Editing a nanobody against a plasmid stabilization protein

The target was a plasmid stabilization system protein from Methanomicrobiales, possibly just one domain of it. Its binding site combined hydrophobic side chains with many positively charged ones, spread over helices, strands and loops.

Target sequence: MKPFDIVIIPPAERDLARLDPPSAQRIQKALADLAHEENPYRFLKRLEGNHTPPFFSLRVGKYRAILKIHNERLIIIVIEVGPRRTVYRTF

Starting nanobody: EVQLVESGGGLVQAGGSLRLSCAASGSTVSDYTVGWYRQAPGKQRVVVASIDPLGSTKYSNSVKGRFTISRDNAKNTVYLQMNSLKPEDTAVYYCWLVEGLESRYWGQGTQVTVSS

All structures and binding outcomes here were computed, and none was checked by experiment. Numbering is sequential along each chain rather than following an antibody scheme. Every edit was made in the nanobody and compared with the baseline, the best design up to that point.

The first step combined V98I and S103D in CDR3. Val98 had rested against the target's Phe43, while Ser103 had no consistent partner. The modelled interface improved, and both edits entered the baseline. Ile98 reached the target's Arg42 as well as Phe43, and Asp103 formed a salt bridge with its Arg59. The added hydrophobic surface, the complementary charge or both may have helped.

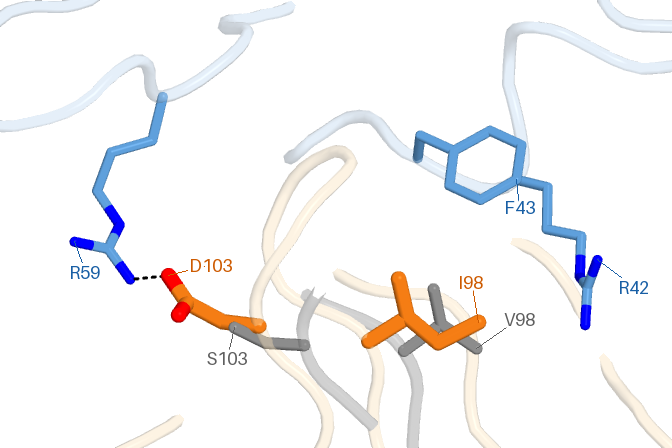
V98I and S103D near the target's Arg42, Phe43 and Arg59, with old side chains gray, new ones orange and target residues blue. The close-ups each come from a single predicted structure, whose polar contacts are dashed; the text counts only contacts that most of the models share.

Next came P53S in CDR2 with E99R in CDR3. Pro53 had only grazed the target's Tyr41, Leu44, Arg46 and Phe56, whereas Glu99 made a salt bridge with its Arg59. Predicted affinity fell sharply, and no reliable binding pose emerged. Reversing a charge beside an arginine was a likely cause, though losing proline's rigidity could also have mattered.

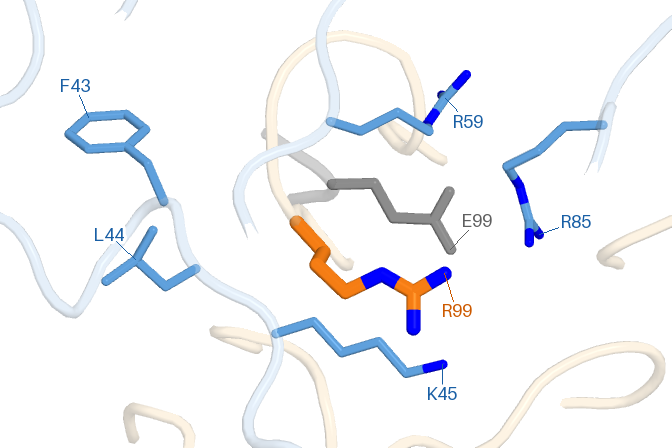
E99R laid onto the baseline pose, near the target's Lys45, Arg59 and Arg85.

D52R and L101W replaced a CDR2 aspartate that hydrogen-bonded to the target's Asn39 and a CDR3 leucine lying against its Ala30, Phe43 and Leu58. The pair was predicted to impair binding severely. The nanobody could not be placed with confidence, perhaps because tryptophan was too bulky or arginine unwelcome on so basic a surface.

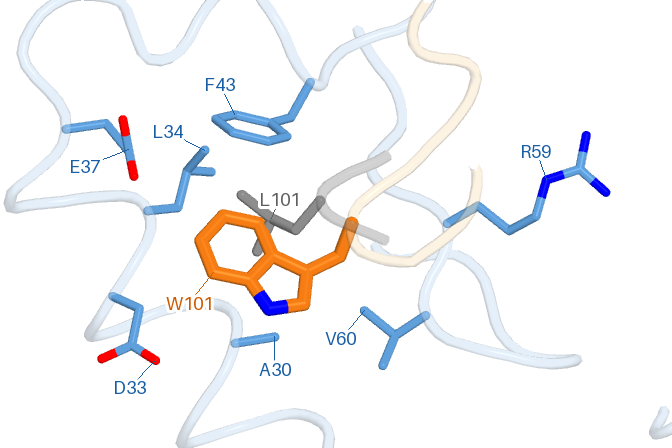
L101W with the target's Ala30, Leu34 and Phe43.

E102P changed a CDR3 glutamate that paired with the target's Arg26. The modelled interface deteriorated badly. Pro102 found no lasting partner, the nanobody's Gly100 lost its backbone hydrogen bond to the target's Phe43, and Leu101 left Ala30 and Leu58. Damage spreading to neighbours suggested that proline's constrained backbone had distorted the loop.

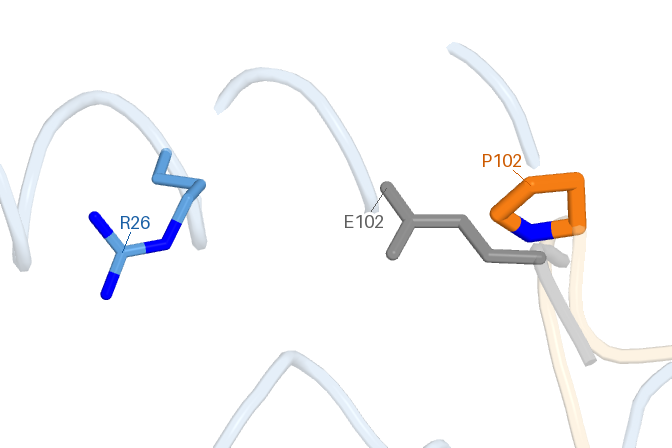
E102P beside the target's Arg26.

The following step joined L54F in CDR2 to E102Y. Leu54 had nestled against the target's Tyr41 and Phe56, and Glu102 held the Arg26 salt bridge. Predicted affinity dropped steeply, with no dependable pose. Either aromatic ring might have been hard to accommodate.

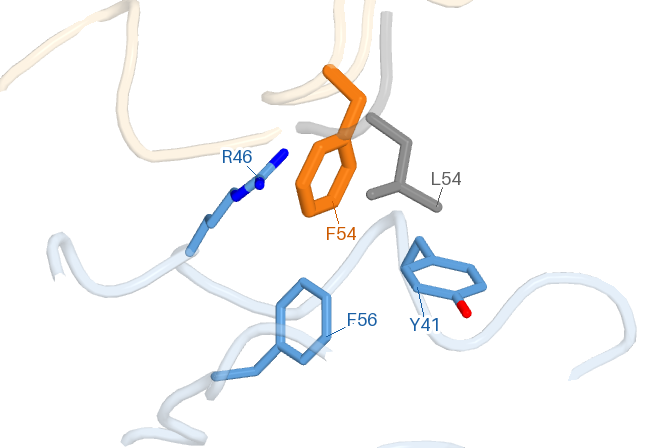
L54F with the target's Tyr41, Arg46 and Phe56.

G100K gave a side chain to the CDR3 glycine whose backbone hydrogen-bonded to that of the target's Phe43. This alone was predicted to impair binding greatly, leaving the pose uncertain. Such close backbone contact probably left little room for a side chain, and lysine also brought positive charge near the target's Arg59.

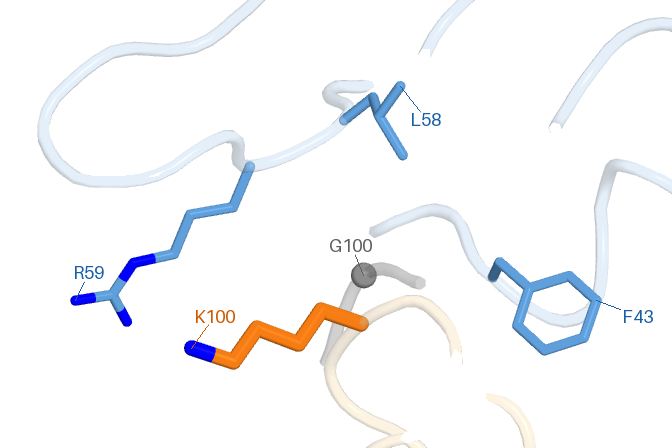
G100K near the target's Phe43, Leu58 and Arg59.

In CDR1, D31E lengthened an aspartate that touched the target's Lys45 and made a backbone hydrogen bond with its Arg46. Predicted affinity held about level, so the baseline stayed. Glu31 kept both contacts and added a salt bridge to Lys45, but also approached the target's Glu48. Attraction and repulsion may have cancelled.

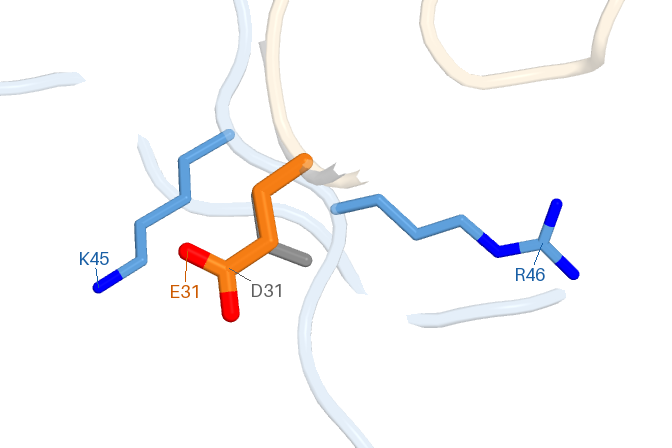
D31E beside the target's Lys45 and Arg46.

G100L and R104E were then tried together in CDR3, where Gly100 bonded to the backbone of the target's Phe43 and Arg104 merely brushed that residue. The modelled interface deteriorated drastically, and no convincing pose remained. Leucine carries no charge, so crowding at position 100 could explain both this and the lysine result, although R104E may have contributed.

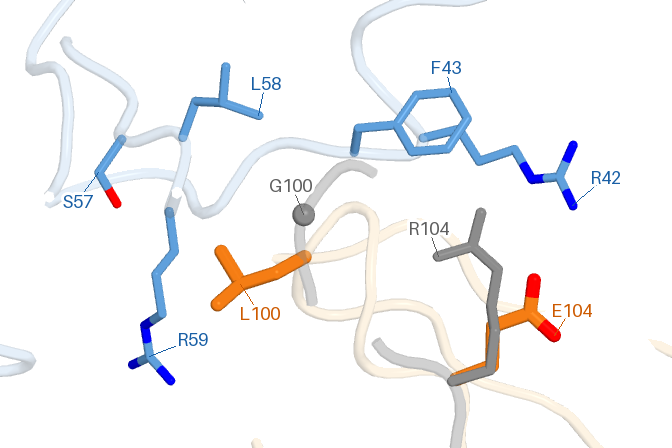
G100L and R104E near the target's Arg42, Phe43 and Arg59.

S27L altered a CDR1 serine with no regular target contact. It was predicted to improve binding and was carried forward. Leu27 made no lasting contact either, but the nanobody's Asp31 now packed against the target's Arg46 and Glu99 against Arg59, while Leu101 lost Leu58. The contacts offered no direct explanation, though CDR1 may have settled differently.

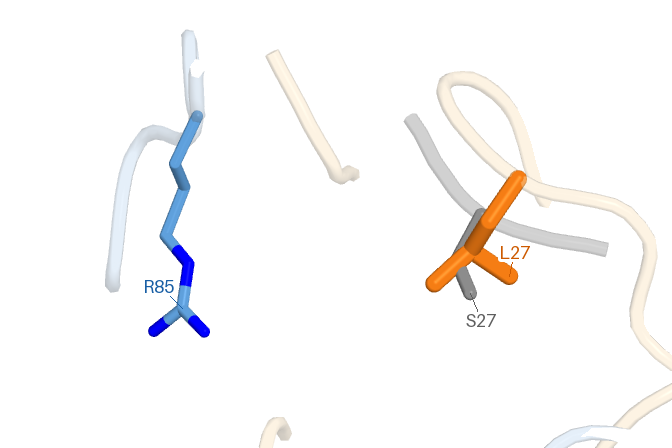
S27L with the target's Arg85.

On this baseline, Y32T and R104S shortened a CDR1 tyrosine lying against the target's Lys45 and the arginine skimming its Phe43. Predicted affinity fell a long way. Thr32 still touched Lys45, while Ser104 had no steady partner. Threonine probably covered the lysine's hydrocarbon stem less well than a ring, but the two edits could not be separated.

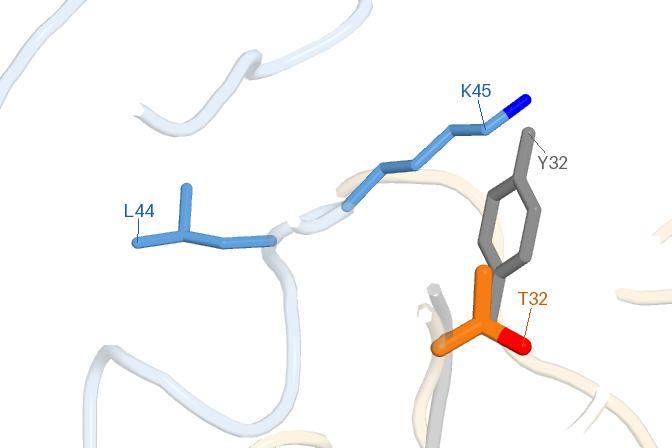
Y32T beside the target's Leu44 and Lys45.

L54I and L101D changed two leucines, the first touching the target's Tyr41 and Phe56, the second its Ala30 and Phe43. The modelled interface deteriorated heavily. Ile54 kept its partners, but Asp101 lost both, the pose shifted, and the Glu102 salt bridge to the target's Arg26 disappeared. Putting a charge into a hydrophobic patch was the likelier problem.

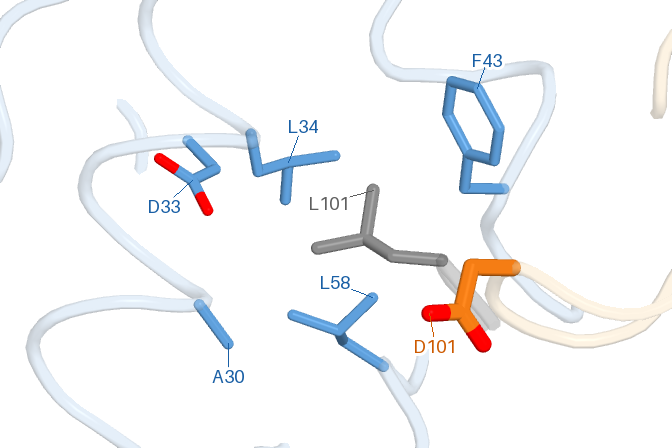
L101D with the target's Ala30, Asp33, Phe43 and Leu58.

D103T and R104L removed two CDR3 charges. By then Asp103 had no stable target contact, and Arg104 still only brushed the target's Phe43. Predicted affinity was essentially unchanged, and neither edit was kept. Neither new residue engaged the target consistently, suggesting that both positions were peripheral.

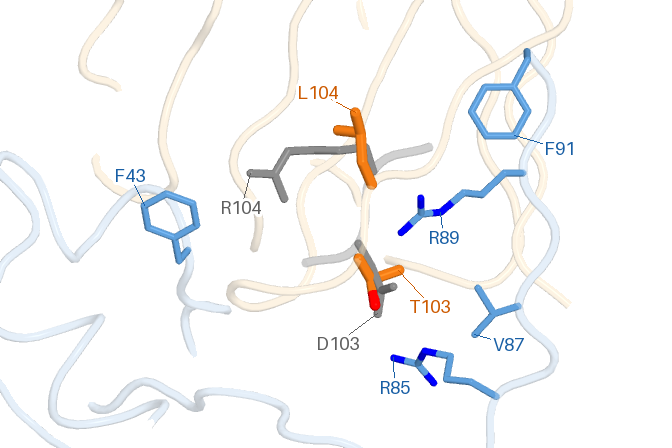
D103T and R104L near the target's Phe43, Arg85 and Val87.

Another step paired Y32A with I98F. Tyr32 had leaned on the target's Lys45, and Ile98 on its Arg42 and Phe43. The combination was predicted to impair binding severely and yielded no trustworthy pose. Alanine may have left a gap, phenylalanine may have overfilled its space, or both.

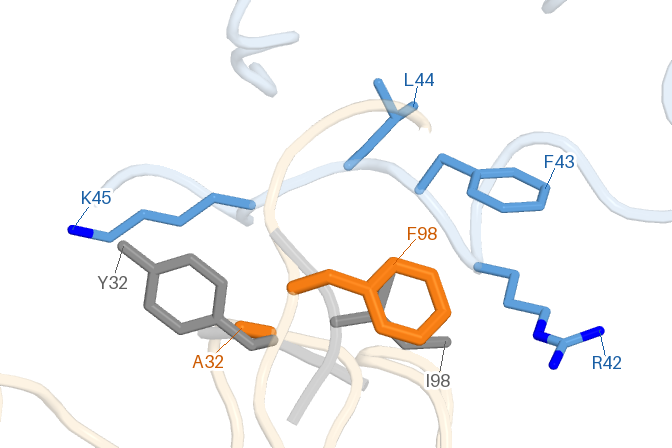
I98F and Y32A with the target's Arg42, Phe43 and Lys45.

I98L and G100S changed the same isoleucine on the target's Arg42 and Phe43, plus the glycine bonded to Phe43's backbone. Predicted affinity fell. Leu98 retained both partners, but Ser100 touched the target's Arg59 in place of making the hydrogen bond, and the pose moved. Even a small side chain seemed awkward at 100, though I98L could have shared responsibility.

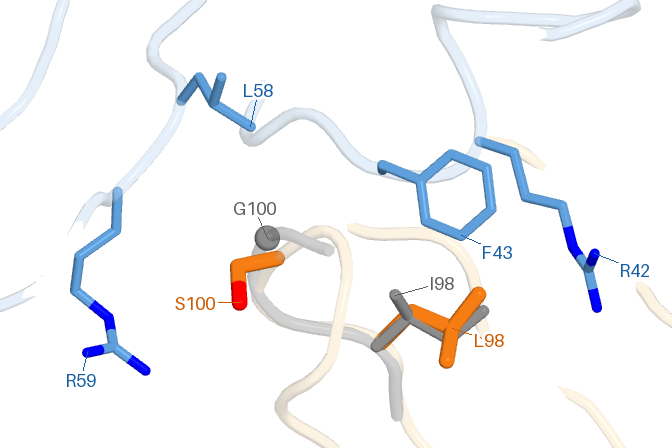
I98L and G100S near the target's Arg42, Phe43 and Arg59.

Y32L, on its own, replaced the tyrosine against the target's Lys45. The modelled interface deteriorated. Leu32 maintained that contact, and the nanobody's Asp103 even regained its salt bridge to the target's Arg59. Together with the threonine and alanine variants, this suggested that a broad aromatic face suited the position better than smaller side chains.

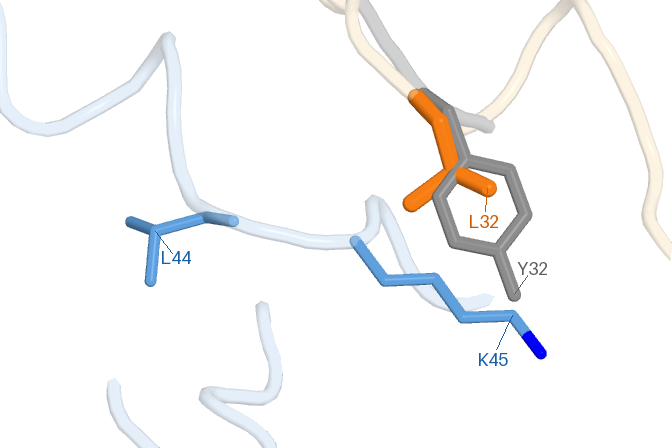
Y32L next to the target's Leu44 and Lys45.

D31V and E102R removed two acids, Asp31 against the target's Lys45 and Arg46, and Glu102 paired with its Arg26. Predicted affinity barely moved, and the baseline stood. Val31 preserved the packing and the backbone hydrogen bond, while Arg102 had no regular partner. Neither negative charge appeared essential, which pointed to backbone distortion as the main cost of the earlier proline.

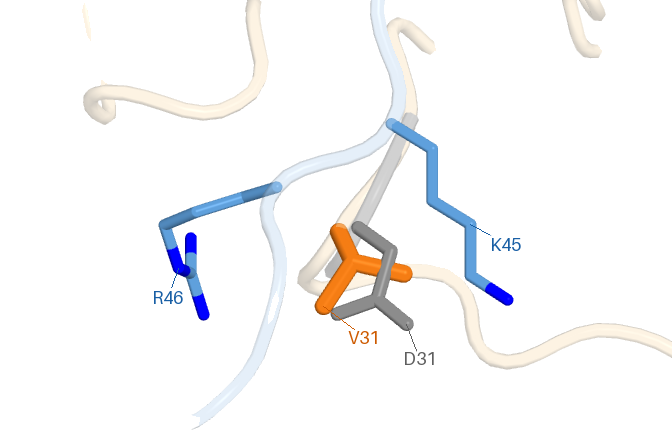
D31V beside the target's Lys45 and Arg46.

P53F was combined with Y105Q at the end of CDR3. Pro53 lightly touched the target's Tyr41, Leu44, Arg46 and Phe56, and Tyr105 rested on its Val87. A large fall in predicted affinity followed. Phe53 packed against Tyr41, Arg46 and Phe56, but Gln105 lost Val87 and the pose shifted, taking Leu54 off Tyr41 and Ile98 off Arg42. Despite new polar contacts elsewhere, the added ring may have pushed the nanobody out of position.

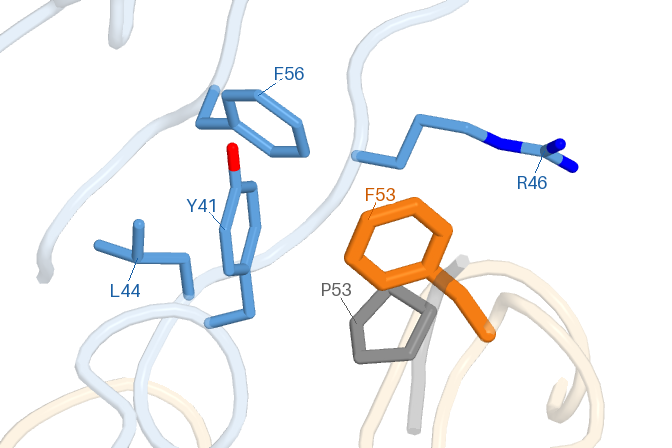
P53F among the target's Tyr41, Leu44, Arg46 and Phe56.

L101I swapped the leucine on the target's Ala30 and Phe43 for its isomer. The edit was predicted to impair binding. Ile101 kept Phe43 but traded Ala30 for Leu58. With size and hydrophobicity conserved, branching closer to the backbone probably gave a poorer fit.

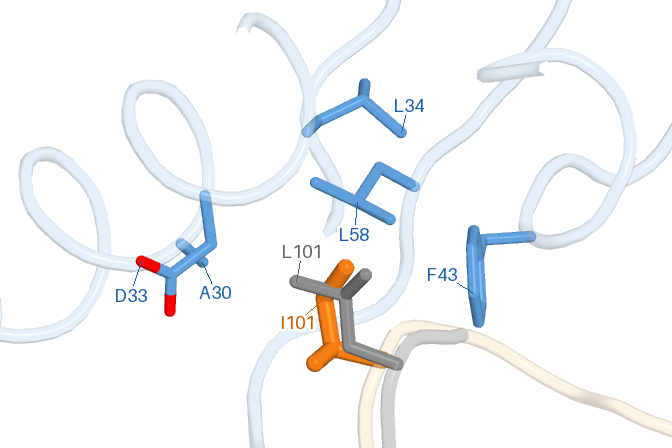
L101I with the target's Ala30, Phe43 and Leu58.

D52H and L101A changed the aspartate hydrogen-bonded to the target's Asn39 and, again, the leucine on its Ala30 and Phe43. The modelled interface deteriorated greatly. His52 kept the hydrogen bond, whereas Ala101 lost both partners, touching Leu58 and bonding to the backbone of Arg59. Lost hydrophobic packing seemed the likelier cause, although histidine's effect was not isolated.

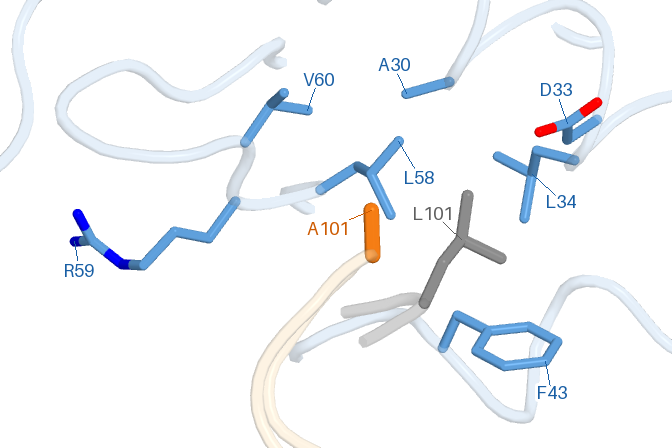
L101A near the target's Ala30, Phe43, Leu58 and Arg59.

The best design overall carried S27L, V98I and S103D. Its predicted binding was far better than the starting nanobody's, with moderate confidence in the modelled interface.

Final nanobody: EVQLVESGGGLVQAGGSLRLSCAASGLTVSDYTVGWYRQAPGKQRVVVASIDPLGSTKYSNSVKGRFTISRDNAKNTVYLQMNSLKPEDTAVYYCWLIEGLEDRYWGQGTQVTVSS

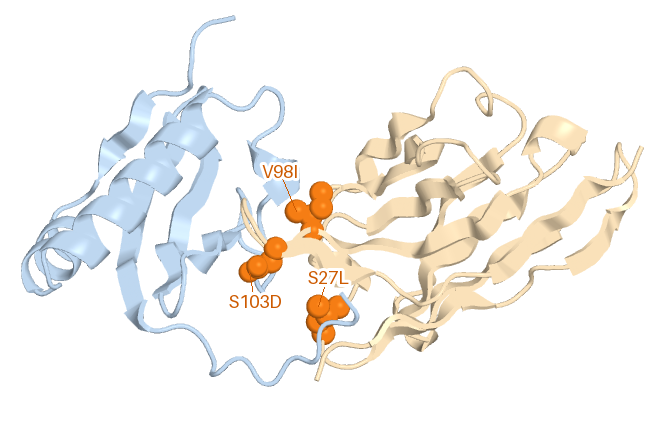
The final complex, with the target pale blue, the nanobody pale orange and side chains differing from the start as orange spheres.

Overall, the predictions favored a closely fitted CDR3 around the target's Phe43, with Ile98 packing beside it, Gly100 bonding to its backbone and Leu101 bridging it to Ala30. The best model also placed Glu99 against the target's Arg59 and Arg85, Tyr32 on Lys45, Thr33 on Arg42, Asp52 at Asn39, Leu54 on Tyr41 and Phe56, and Tyr105 on Val87, though most of these were never changed alone. Leucine was favored at 27 for unclear reasons, while positions 31, 103 and 104 tolerated some variation.

The clearest things to avoid were a side chain at 100, proline at 102, a replacement for Leu101 and loss of the ring at 32. Paired edits also cautioned against arginine at 52 or 99 and aromatic rings at 53, 54, 98 or 102. On this basic surface, the predictions favored preserving loop shape and snug packing over simply adding salt bridges.